A phenylalanine, in the middle of three consecutive aromatic residues, is the most striking feature of this site on a UPF0506 domain-containing protein from Paragonimus. The binder is an antibody Fv.

The target: MMTGCVIFWSVLLLLTVKEARADDCKEVGEICDGTVFNRCCGELRCQRTFTSRGTCRQCIANGYLCGTDSHCCSKNCYFFQCRS

The starting design: VH: EVQLVESGGGLVQPGGSLRLSCAASGFTFSDYSMVWVRQAPGKGLEWVAFIYRSGGSTYYADTMKGRFTISRDNSKNTLYLQMNSLRAEDTAVYYCTRDDYDTTGFDVWGQGTLVTVSS VL: DIQMTQSPSSLSASVGDRVTITCSASSSVKEVYWYQQKPGKSPKPWIYRTSNLESGVPSRFSGSGSGTDFTLTISSLQPEDFATYYCQHGSSKGVTFGQGTKVEIK

Predicted structure:
């Protein structure tokens, strides 16, 4: 068990590191975009700034692009931007 | 003083093309999303296109599908509307307007530029 | 596709009259914006988020409503109020204006 256990744990560590890199969702403040590689964790939303790229936030602030009311901090997505 | 001034309107034949410009002054242009709205003679207001403050996202009314392109040059404080495949029903006064997301909606309007599409 | 229908399309009224303009949406909307336009001029923002007067708008104007039905009311019409008024709704699909209500002097 000792040699096989060491190799198994080494492979598991590599899988967890690779899984964290490959499945590593972006947390609050990290850079996101429209790809699966740069998606926000859980219920976080990608608050876009200049282009399709943005930063992950708990909700989208006023003046940033939106597609649905529930994503906005204000719960109001009006004419493509979050608003009060 | 906050100001928007449209230019580039005129008479054009059906199927023709025209490029409208809107010069902005008196405010930080790159802080605001911009909009084109048109008004046919004796008719109401119709939204044409929207461009986000960064220039990276654009949206169009369904009736302009693939014919009109909104763009902006933030270094020149200028908004553009490229209109192709023009039709008689595109005859209107074209307004550029500033979208103030925080309070008022479309809070600053230019004087408009007339586009007439006629043979 | 939410349609905004204003009623009436035009009206004639005397100075001092109470004027009410309605804006009806084809389905429920959260809020509307109102714009005033005088002949030969560009539109002006007038009322935002249903009931809030823009800076410089006289207190004789008011806005109200919810769901599908919204109103702009002028409590005592003045000569400078003769204009066309547009309601507007915005969504993730764009902006829709009502067809306008022209207020004329009797």
């Amino acid at each position: 068990m000792m040699t096989g256990c060491v190799i198994f744990w080494s492979v598991l560590l590599l899988l967890t590191v690779k899984e964290a890199r490959a499945d590593d969702c972006k947390e609050v403040g990290e850079i996101c975009d429209g790809t699966v590689f740069n998606r926000c964790c859980g219920e976080l939303r990608c608050q876009r700034t200049f282009t399709s790229r943005g930063t992950c936030r708990q909700c989208i602030a006023n003046g940033y692009l939106c597609g649905t009311d529930s994503h906005c901090c204000s719960k109001n997505c009006y004419f493509f931007q979050c608003r009060s | 003083e906050v100001q928007l001034v449209e230019s580039g309107g005129g008479l054009v034949q059906p199927g023709g093309s025209l490029r409208l410009s809107c010069a902005a002054s008196g405010f930080t242009f790159s802080d605001y999303s911009m909009v084109w709205v048109r008004q046919a003679p004796g008719k109401g207001l119709e939204w044409v296109a929207f461009i986000y403050r960064s220039g990276g996202s654009t949206y169009y009314a369904d009736t302009m599908k693939g014919r009109f392109t909104i763009s902006r040059d933030n270094s020149k404080n200028t908004l553009y509307l490229q209109m192709n495949s023009l039709r008689a029903e595109d005859t209107a006064v074209y307004y550029c307007t500033r979208d103030d997301y925080d309070t008022t909606g479309f809070d600053v309007w230019g004087q408009g530029t007339l586009v007439t599409v006629s043979s | 596709d939410i349609q905004m229908t204003q009623s009436p399309s035009s009206l004639s009224a005397s100075v001092g009259d109470r004027v009410t303009i309605t804006c009806s949406a084809s389905s429920s909307v959260k809020e509307v914006y109102w714009y005033q336009q005088k002949p030969g001029k560009s539109p002006k923002p007038w009322i935002y988020r249903t009931s809030n007067l823009e800076s410089g708008v006289p207190s004789r104007f008011s806005g109200s409503g919810s769901g599908t039905d919204f109103t702009l009311t002028i409590s005592s019409l003045q000569p400078e109020d003769f204009a066309t008024y547009y309601c507007q709704h915005g969504s993730s699909k764009g902006v829709t204006f009502g067809q306008g209500t022209k207020v004329e002097i009797k």

Numbering runs sequentially along each chain, not by an antibody scheme. Every structure and binding effect here is computed rather than measured.

That phenylalanine is the target's Phe79, flanked by Tyr78 and Phe80. It starts out nestled among heavy-chain Val35, Trp47, Phe50 and Phe106 and light-chain Val95. Nearby, heavy-chain Asp99 forms a salt bridge with the target's Arg83.

Q: Heavy-chain Tyr52 hydrogen-bonds to the target's Gly63 backbone and rests on Leu65 and Gln81, while heavy-chain Ser54 grazes the target's Thr49 and Phe50. How does Y52K/S54E look for binding?

A: Unremarkable, with predicted binding about unchanged. The antibody docks differently, with the lysine pairing with the target's Asp33 and the glutamate finding no steady partner, so this says little about the original site. The start remains the best design so far.

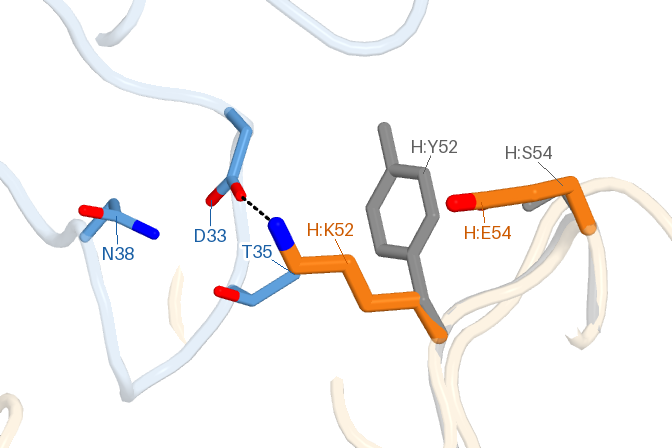
Heavy-chain Y52K/S54E near the target's Asp33, Thr35 and Asn38, with the old binder overlaid on the new pose, old side chains gray, new ones orange and target residues blue. Here and below, any dashes link polar atoms that lie close in one sampled model; the description keeps to bonds found in a majority of the models.

Q: Heavy-chain Phe50 lies against the target's Phe79, Phe80 and Gln81, and heavy-chain Ser54 is peripheral. After F50A/S54N, does the binder hold the target more or less avidly?

A: Less avidly, the prediction suggests, and no reliable pose emerges. Alanine probably leaves a hollow beside the target's rings, though the two swaps can't be separated.

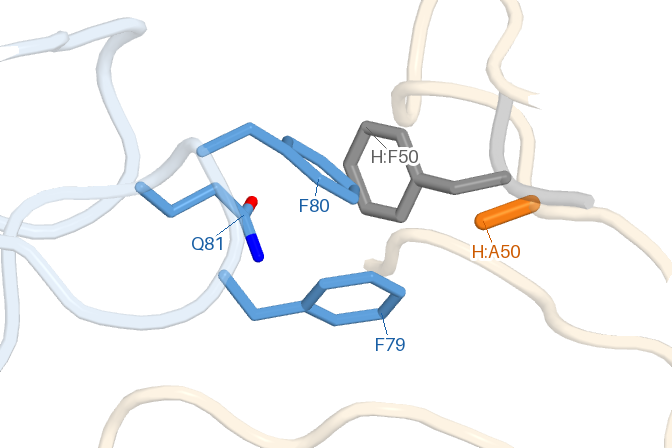
Heavy-chain F50A beside the target's Phe79, Phe80 and Gln81.

Q: Heavy-chain Phe50 and Tyr59 both touch the target's Phe80, and heavy-chain Tyr52 bonds to its Gly63. Does F50Y/Y52F/Y59R disrupt association?

A: Yes, predicted association is badly disrupted, and the docking is uncertain. Adding a hydroxyl in a greasy spot, removing another and replacing a ring with a charge could each contribute.

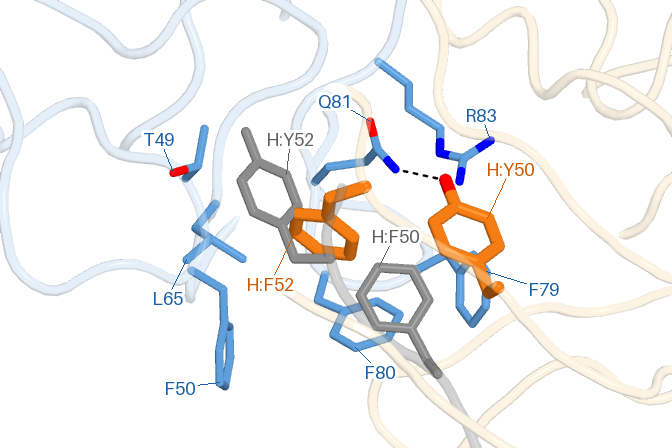
Heavy-chain Y52F and F50Y among target residues including Leu65, Phe79, Phe80 and Gln81.

Q: Light-chain Val95 packs against the target's Phe79, which light-chain Gly94 only brushes. In which direction does light-chain G94Y/V95I, with Y52D at the heavy-chain contact to the target's Leu65, push binding?

A: Downward, as modelled, without a dependable pose. Aspartate is an unlikely partner for leucine, and the larger light-chain residues may crowd the aromatic patch.

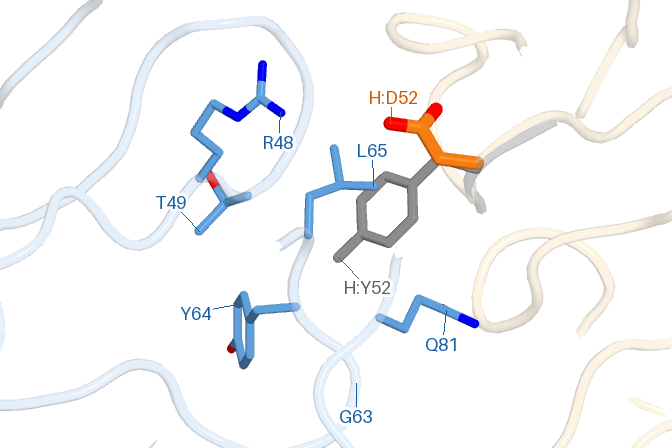
Heavy-chain Y52D overlaid on the earlier pose, near the target's Gly63, Tyr64, Leu65 and Gln81.

Q: Heavy-chain Ser33 hydrogen-bonds to the target's Gln81 and heavy-chain Arg53 to its Gly63 backbone, with heavy-chain Ser54 at the rim. Does S33N/R53K/S54R reduce binding?

A: Yes, predicted binding falls sharply, and the model settles on no pose. Two hydrogen-bonding side chains change length at once, which may spoil their reach.

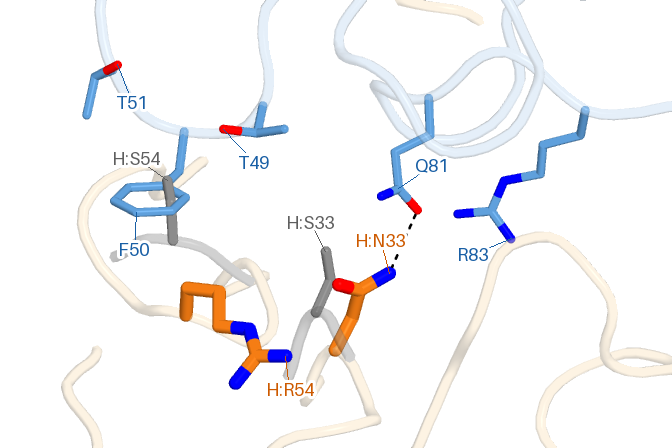
Heavy-chain S33N and S54R near the target's Thr49, Phe50, Thr51, Gln81 and Arg83.

Q: Heavy-chain Arg53 bonds to the target's Gly63, and heavy-chain Asp100 hardly reaches its Arg83. What would you expect from R53F/D100E?

A: Expect weaker binding, likely. The pose is unresolved, but phenylalanine cannot donate arginine's hydrogen bond, which is one plausible cost.

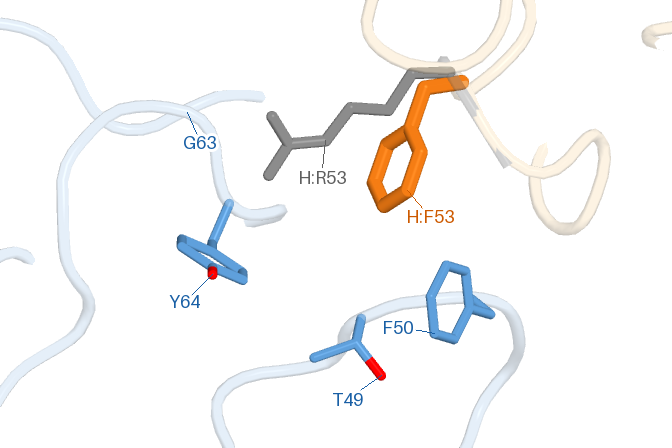
Heavy-chain R53F overlaid on the earlier pose, near the target's Thr49, Phe50, Gly63 and Tyr64.

Q: Heavy-chain Phe50 and Tyr52 share the target's Gln81, and the backbone of light-chain Gly90 bonds to its Tyr78. How does heavy-chain F50W/Y52R with light-chain G90S look?

A: Very poor; predicted binding deteriorates greatly. With three swaps and no trustworthy pose, none can be singled out.

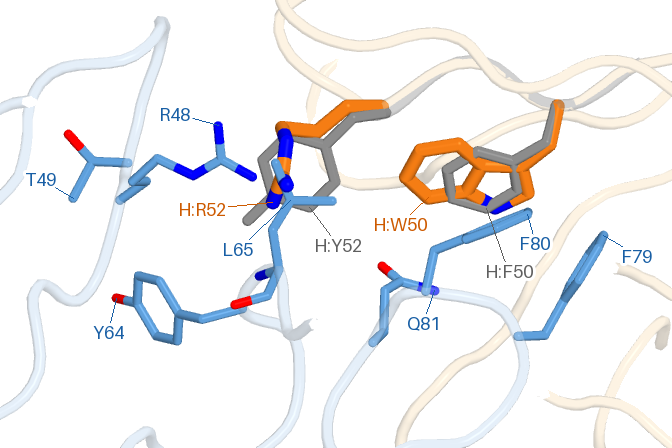
Heavy-chain Y52R and F50W overlaid on the earlier pose, near the target's Leu65, Phe79, Phe80 and Gln81.

Q: Heavy-chain Ser57 leans on the target's Leu65, while heavy-chain Thr104 has no steady contact. After S57A/T104S, is binding more or less avid?

A: More avid, by prediction. Alanine keeps the leucine contact, and heavy-chain Gly56 gains a backbone-to-backbone hydrogen bond with the target's Thr51. The new serine has no steady partner. A methyl may suit the leucine and let the loop settle, though neither swap is isolated. This mutant becomes the best design so far.

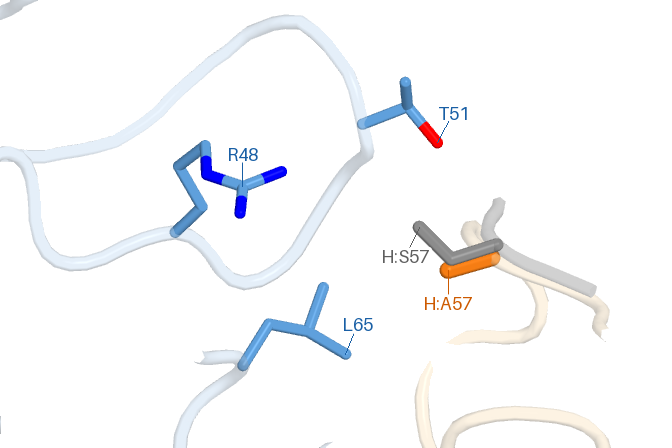
Heavy-chain S57A beside the target's Arg48, Thr51 and Leu65.

Q: Heavy-chain Ser33 bonds to the target's Gln81, heavy-chain Tyr52 now also reaches its Thr49 and Tyr64, and light-chain Gly94 skims its Phe79 and Phe80. Does heavy-chain S33D/Y52T with light-chain G94I disrupt association?

A: Yes, severely in the prediction, with no credible pose. Threonine probably cannot span tyrosine's surface, and aspartate may bring an unwelcome charge.

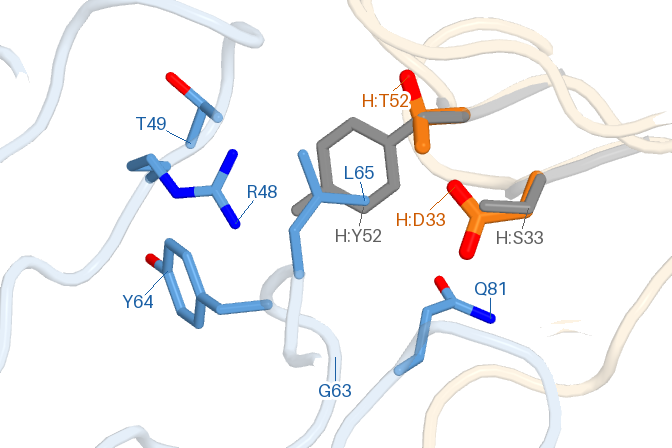
Heavy-chain Y52T and S33D overlaid on the earlier pose, near the target's Thr49, Gly63, Leu65 and Gln81.

Q: Light-chain Gly90 bonds to the target's Tyr78, while light-chain Ser91 and Ser92 now only skirt the aromatic patch. Which way does G90R/S91P/S92L push binding?

A: Nowhere; predicted binding stays about level. Arginine packs against the target's Phe79, proline and leucine make backbone bonds to it, and leucine also covers Gly67, Thr68 and Cys77. But heavy-chain Asp99 loses its salt bridge and light-chain Tyr33 leaves the target's Tyr78, perhaps cancelling the gains. The swaps are not kept.

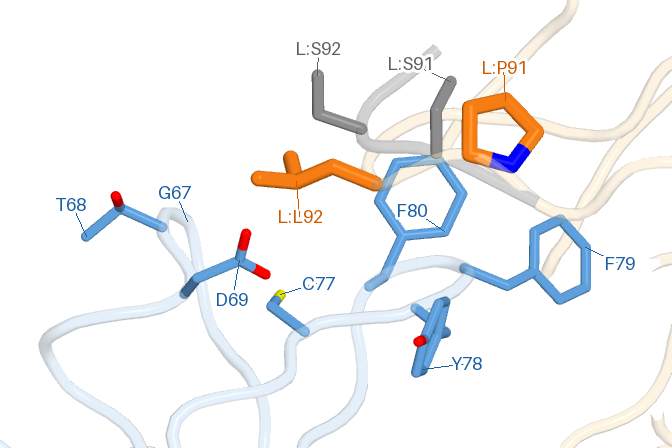
Light-chain S92L and S91P near the target's Gly67, Thr68, Cys77, Phe79 and Phe80.

Q: Heavy-chain Gly56 bonds to the target's Thr51, heavy-chain Asp100 grazes its Arg83, and light-chain Lys30 pairs with its Asp69. Does heavy-chain G56Y/D100W with light-chain K30D reduce binding?

A: Yes, predicted binding drops steeply, and the pose shifts. Tyrosine has no steady contact, tryptophan meets the target's Phe80, and aspartate pairs with its Arg39 but sits close to the like-charged Asp23. Losing the glycine's bonds and reversing the charge may both unseat the original arrangement.

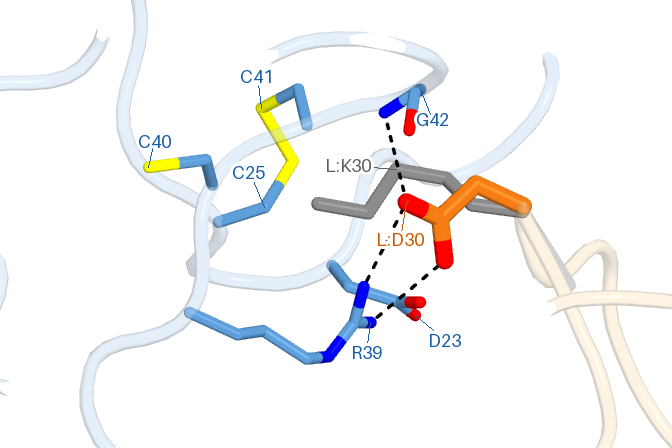
Light-chain K30D near the target's Asp23, Arg39 and Gly42, with the old binder overlaid on the new pose.

Q: Heavy-chain Tyr101 covers the target's Asn62, Gly63 and Arg83, and light-chain Ser91 barely meets its Phe79 and Phe80. What would you expect from heavy-chain Y101L with light-chain S91D?

A: Expect stronger binding, probably. Leucine trades the target's Asn62 for Gln81, aspartate makes a backbone bond with its Phe79, and heavy-chain Ser104 now touches its Tyr78. The smaller leucine may let the loop sit closer, though the credit is shared. This is now the best design so far.

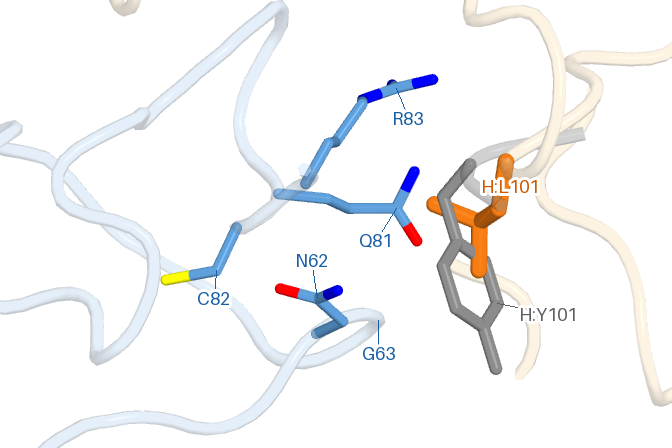
Heavy-chain Y101L beside the target's Asn62, Gly63, Gln81 and Arg83.

Q: Heavy-chain Ala57 touches the target's Leu65, and light-chain Tyr33 its Tyr78. How does heavy-chain A57T with light-chain Y33R look?

A: Much the same, with predicted binding roughly unchanged. Both contacts survive, and threonine hydrogen-bonds to the target's Thr51 while heavy-chain Gly56 loses its backbone-to-backbone bond there. That looks like an even trade, and neither swap is kept.

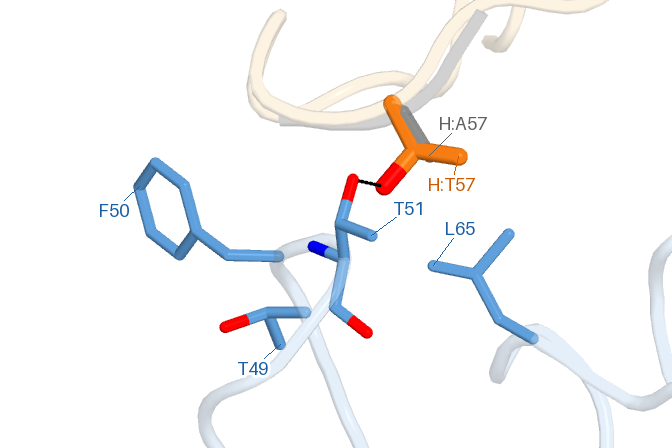
Heavy-chain A57T near the target's Thr49, Phe50, Thr51 and Leu65.

Q: Heavy-chain Tyr52 spans the target's Thr49, Gly63, Tyr64, Leu65 and Gln81, and heavy-chain Leu101 its Gly63, Gln81 and Arg83. After Y52H/L101I, is binding more or less avid?

A: Less avid, the model suggests. Histidine keeps the bond to the target's Gly63 but covers less surface, isoleucine slips from Gly63 and Gln81 toward Asn62, and heavy-chain Ser104 loses the target's Tyr78. Despite gains elsewhere, the fit seems looser.

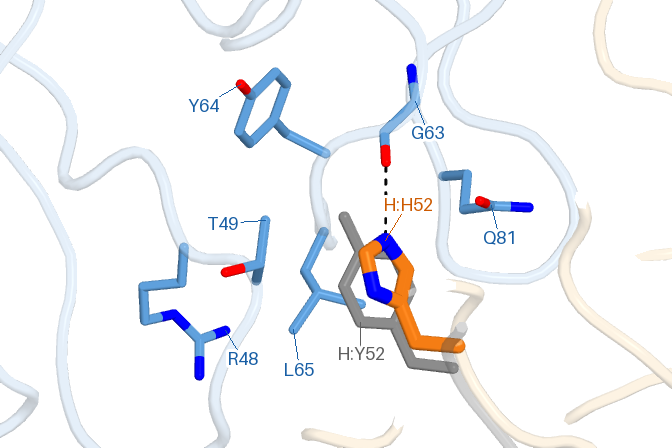
Heavy-chain Y52H among the target's Thr49, Gly63, Tyr64, Leu65 and Gln81.

Q: Heavy-chain Ser33 bonds to the target's Gln81, and heavy-chain Tyr59 rests on its Phe80. Does S33N/Y59F disrupt association?

A: Yes, predicted association suffers greatly. Both contacts persist, but heavy-chain Phe50 loses the target's Gln81, and heavy-chain Tyr52 stops packing against its Thr49 and Gly63. The larger asparagine may displace its neighbors, though the contacts hardly explain so big a drop.

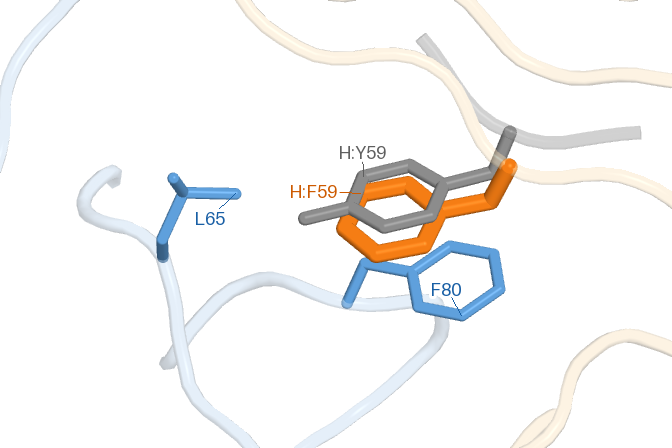
Heavy-chain Y59F beside the target's Leu65 and Phe80.

Q: Heavy-chain Phe50 meets the target's Phe79, Phe80 and Gln81, light-chain Tyr33 its Tyr78, and light-chain Lys93 just brushes its Phe80. Where does heavy-chain F50W with light-chain Y33I/K93T push binding?

A: Upward, as modelled, so these swaps are kept. Tryptophan retains all three contacts and adds the target's Leu65, while isoleucine and threonine make only glancing contact. Light-chain Ser92 gains a backbone bond to the target's Cys77 and light-chain Val95 reaches its Tyr78, though heavy-chain Asp99 stops bonding to its Gln81. The broader ring may fill the space better. It also appeared in a much poorer mutant alongside heavy-chain Y52R and light-chain G90S, so any benefit seems to depend on its company.

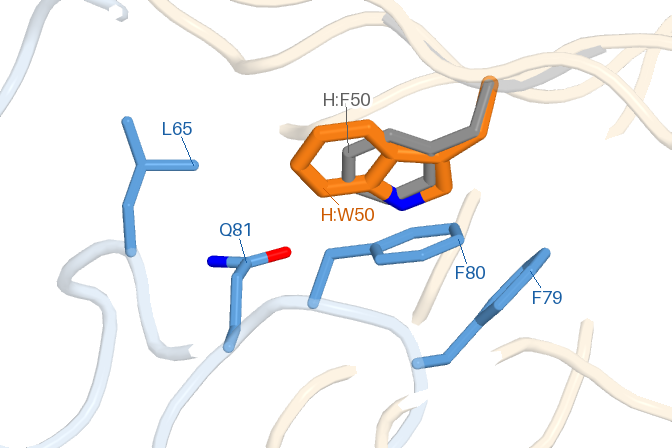
Heavy-chain F50W against the target's Leu65, Phe79, Phe80 and Gln81.

That mutant is the overall best, with a confidently modelled interface and far better predicted binding than the start. It carries heavy-chain F50W/S57A/Y101L/T104S and light-chain Y33I/S91D/K93T.

The final design: VH: EVQLVESGGGLVQPGGSLRLSCAASGFTFSDYSMVWVRQAPGKGLEWVAWIYRSGGATYYADTMKGRFTISRDNSKNTLYLQMNSLRAEDTAVYYCTRDDLDTSGFDVWGQGTLVTVSS VL: DIQMTQSPSSLSASVGDRVTITCSASSSVKEVIWYQQKPGKSPKPWIYRTSNLESGVPSRFSGSGSGTDFTLTISSLQPEDFATYYCQHGDSTGVTFGQGTKVEIK

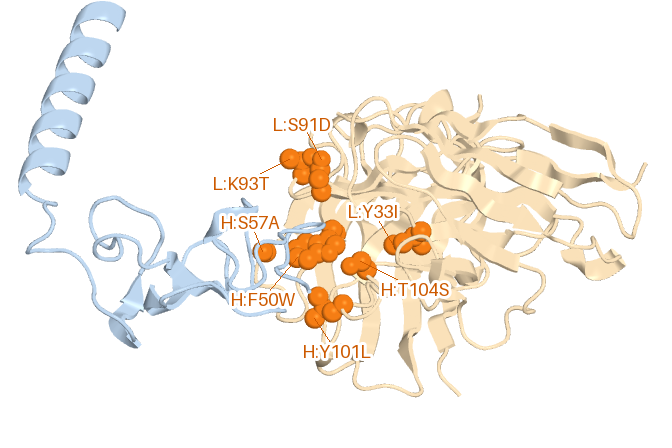
The whole final complex, with the target pale blue, the binder pale orange and side chains that differ from the start as orange spheres.

So what does this target want? The predictions favor a hydrophobic cradle for its Phe79 and Phe80, built from heavy-chain Val35, Trp47, Tyr59 and Phe106, light-chain Val95 and a large aromatic at heavy-chain 50. They favor tyrosine at heavy-chain 52 to cover the target's Leu65 and bond to its Gly63, with heavy-chain Arg53 alongside. Small residues at heavy-chain 56 and 57 suit the target's Thr51 and Leu65. Heavy-chain Ser33, Asp99 and Leu101 attend to its Gln81 and Arg83, while the backbone of light-chain 90 to 92 bonds along its Cys77 to Phe79.

The predictions discourage enlarging heavy-chain Ser33, shrinking heavy-chain 50 or replacing heavy-chain Tyr52, whose only neutral replacement came with a different pose. Extra contacts are not enough when they cost existing ones. Since every mutant combines swaps, these preferences remain inferences.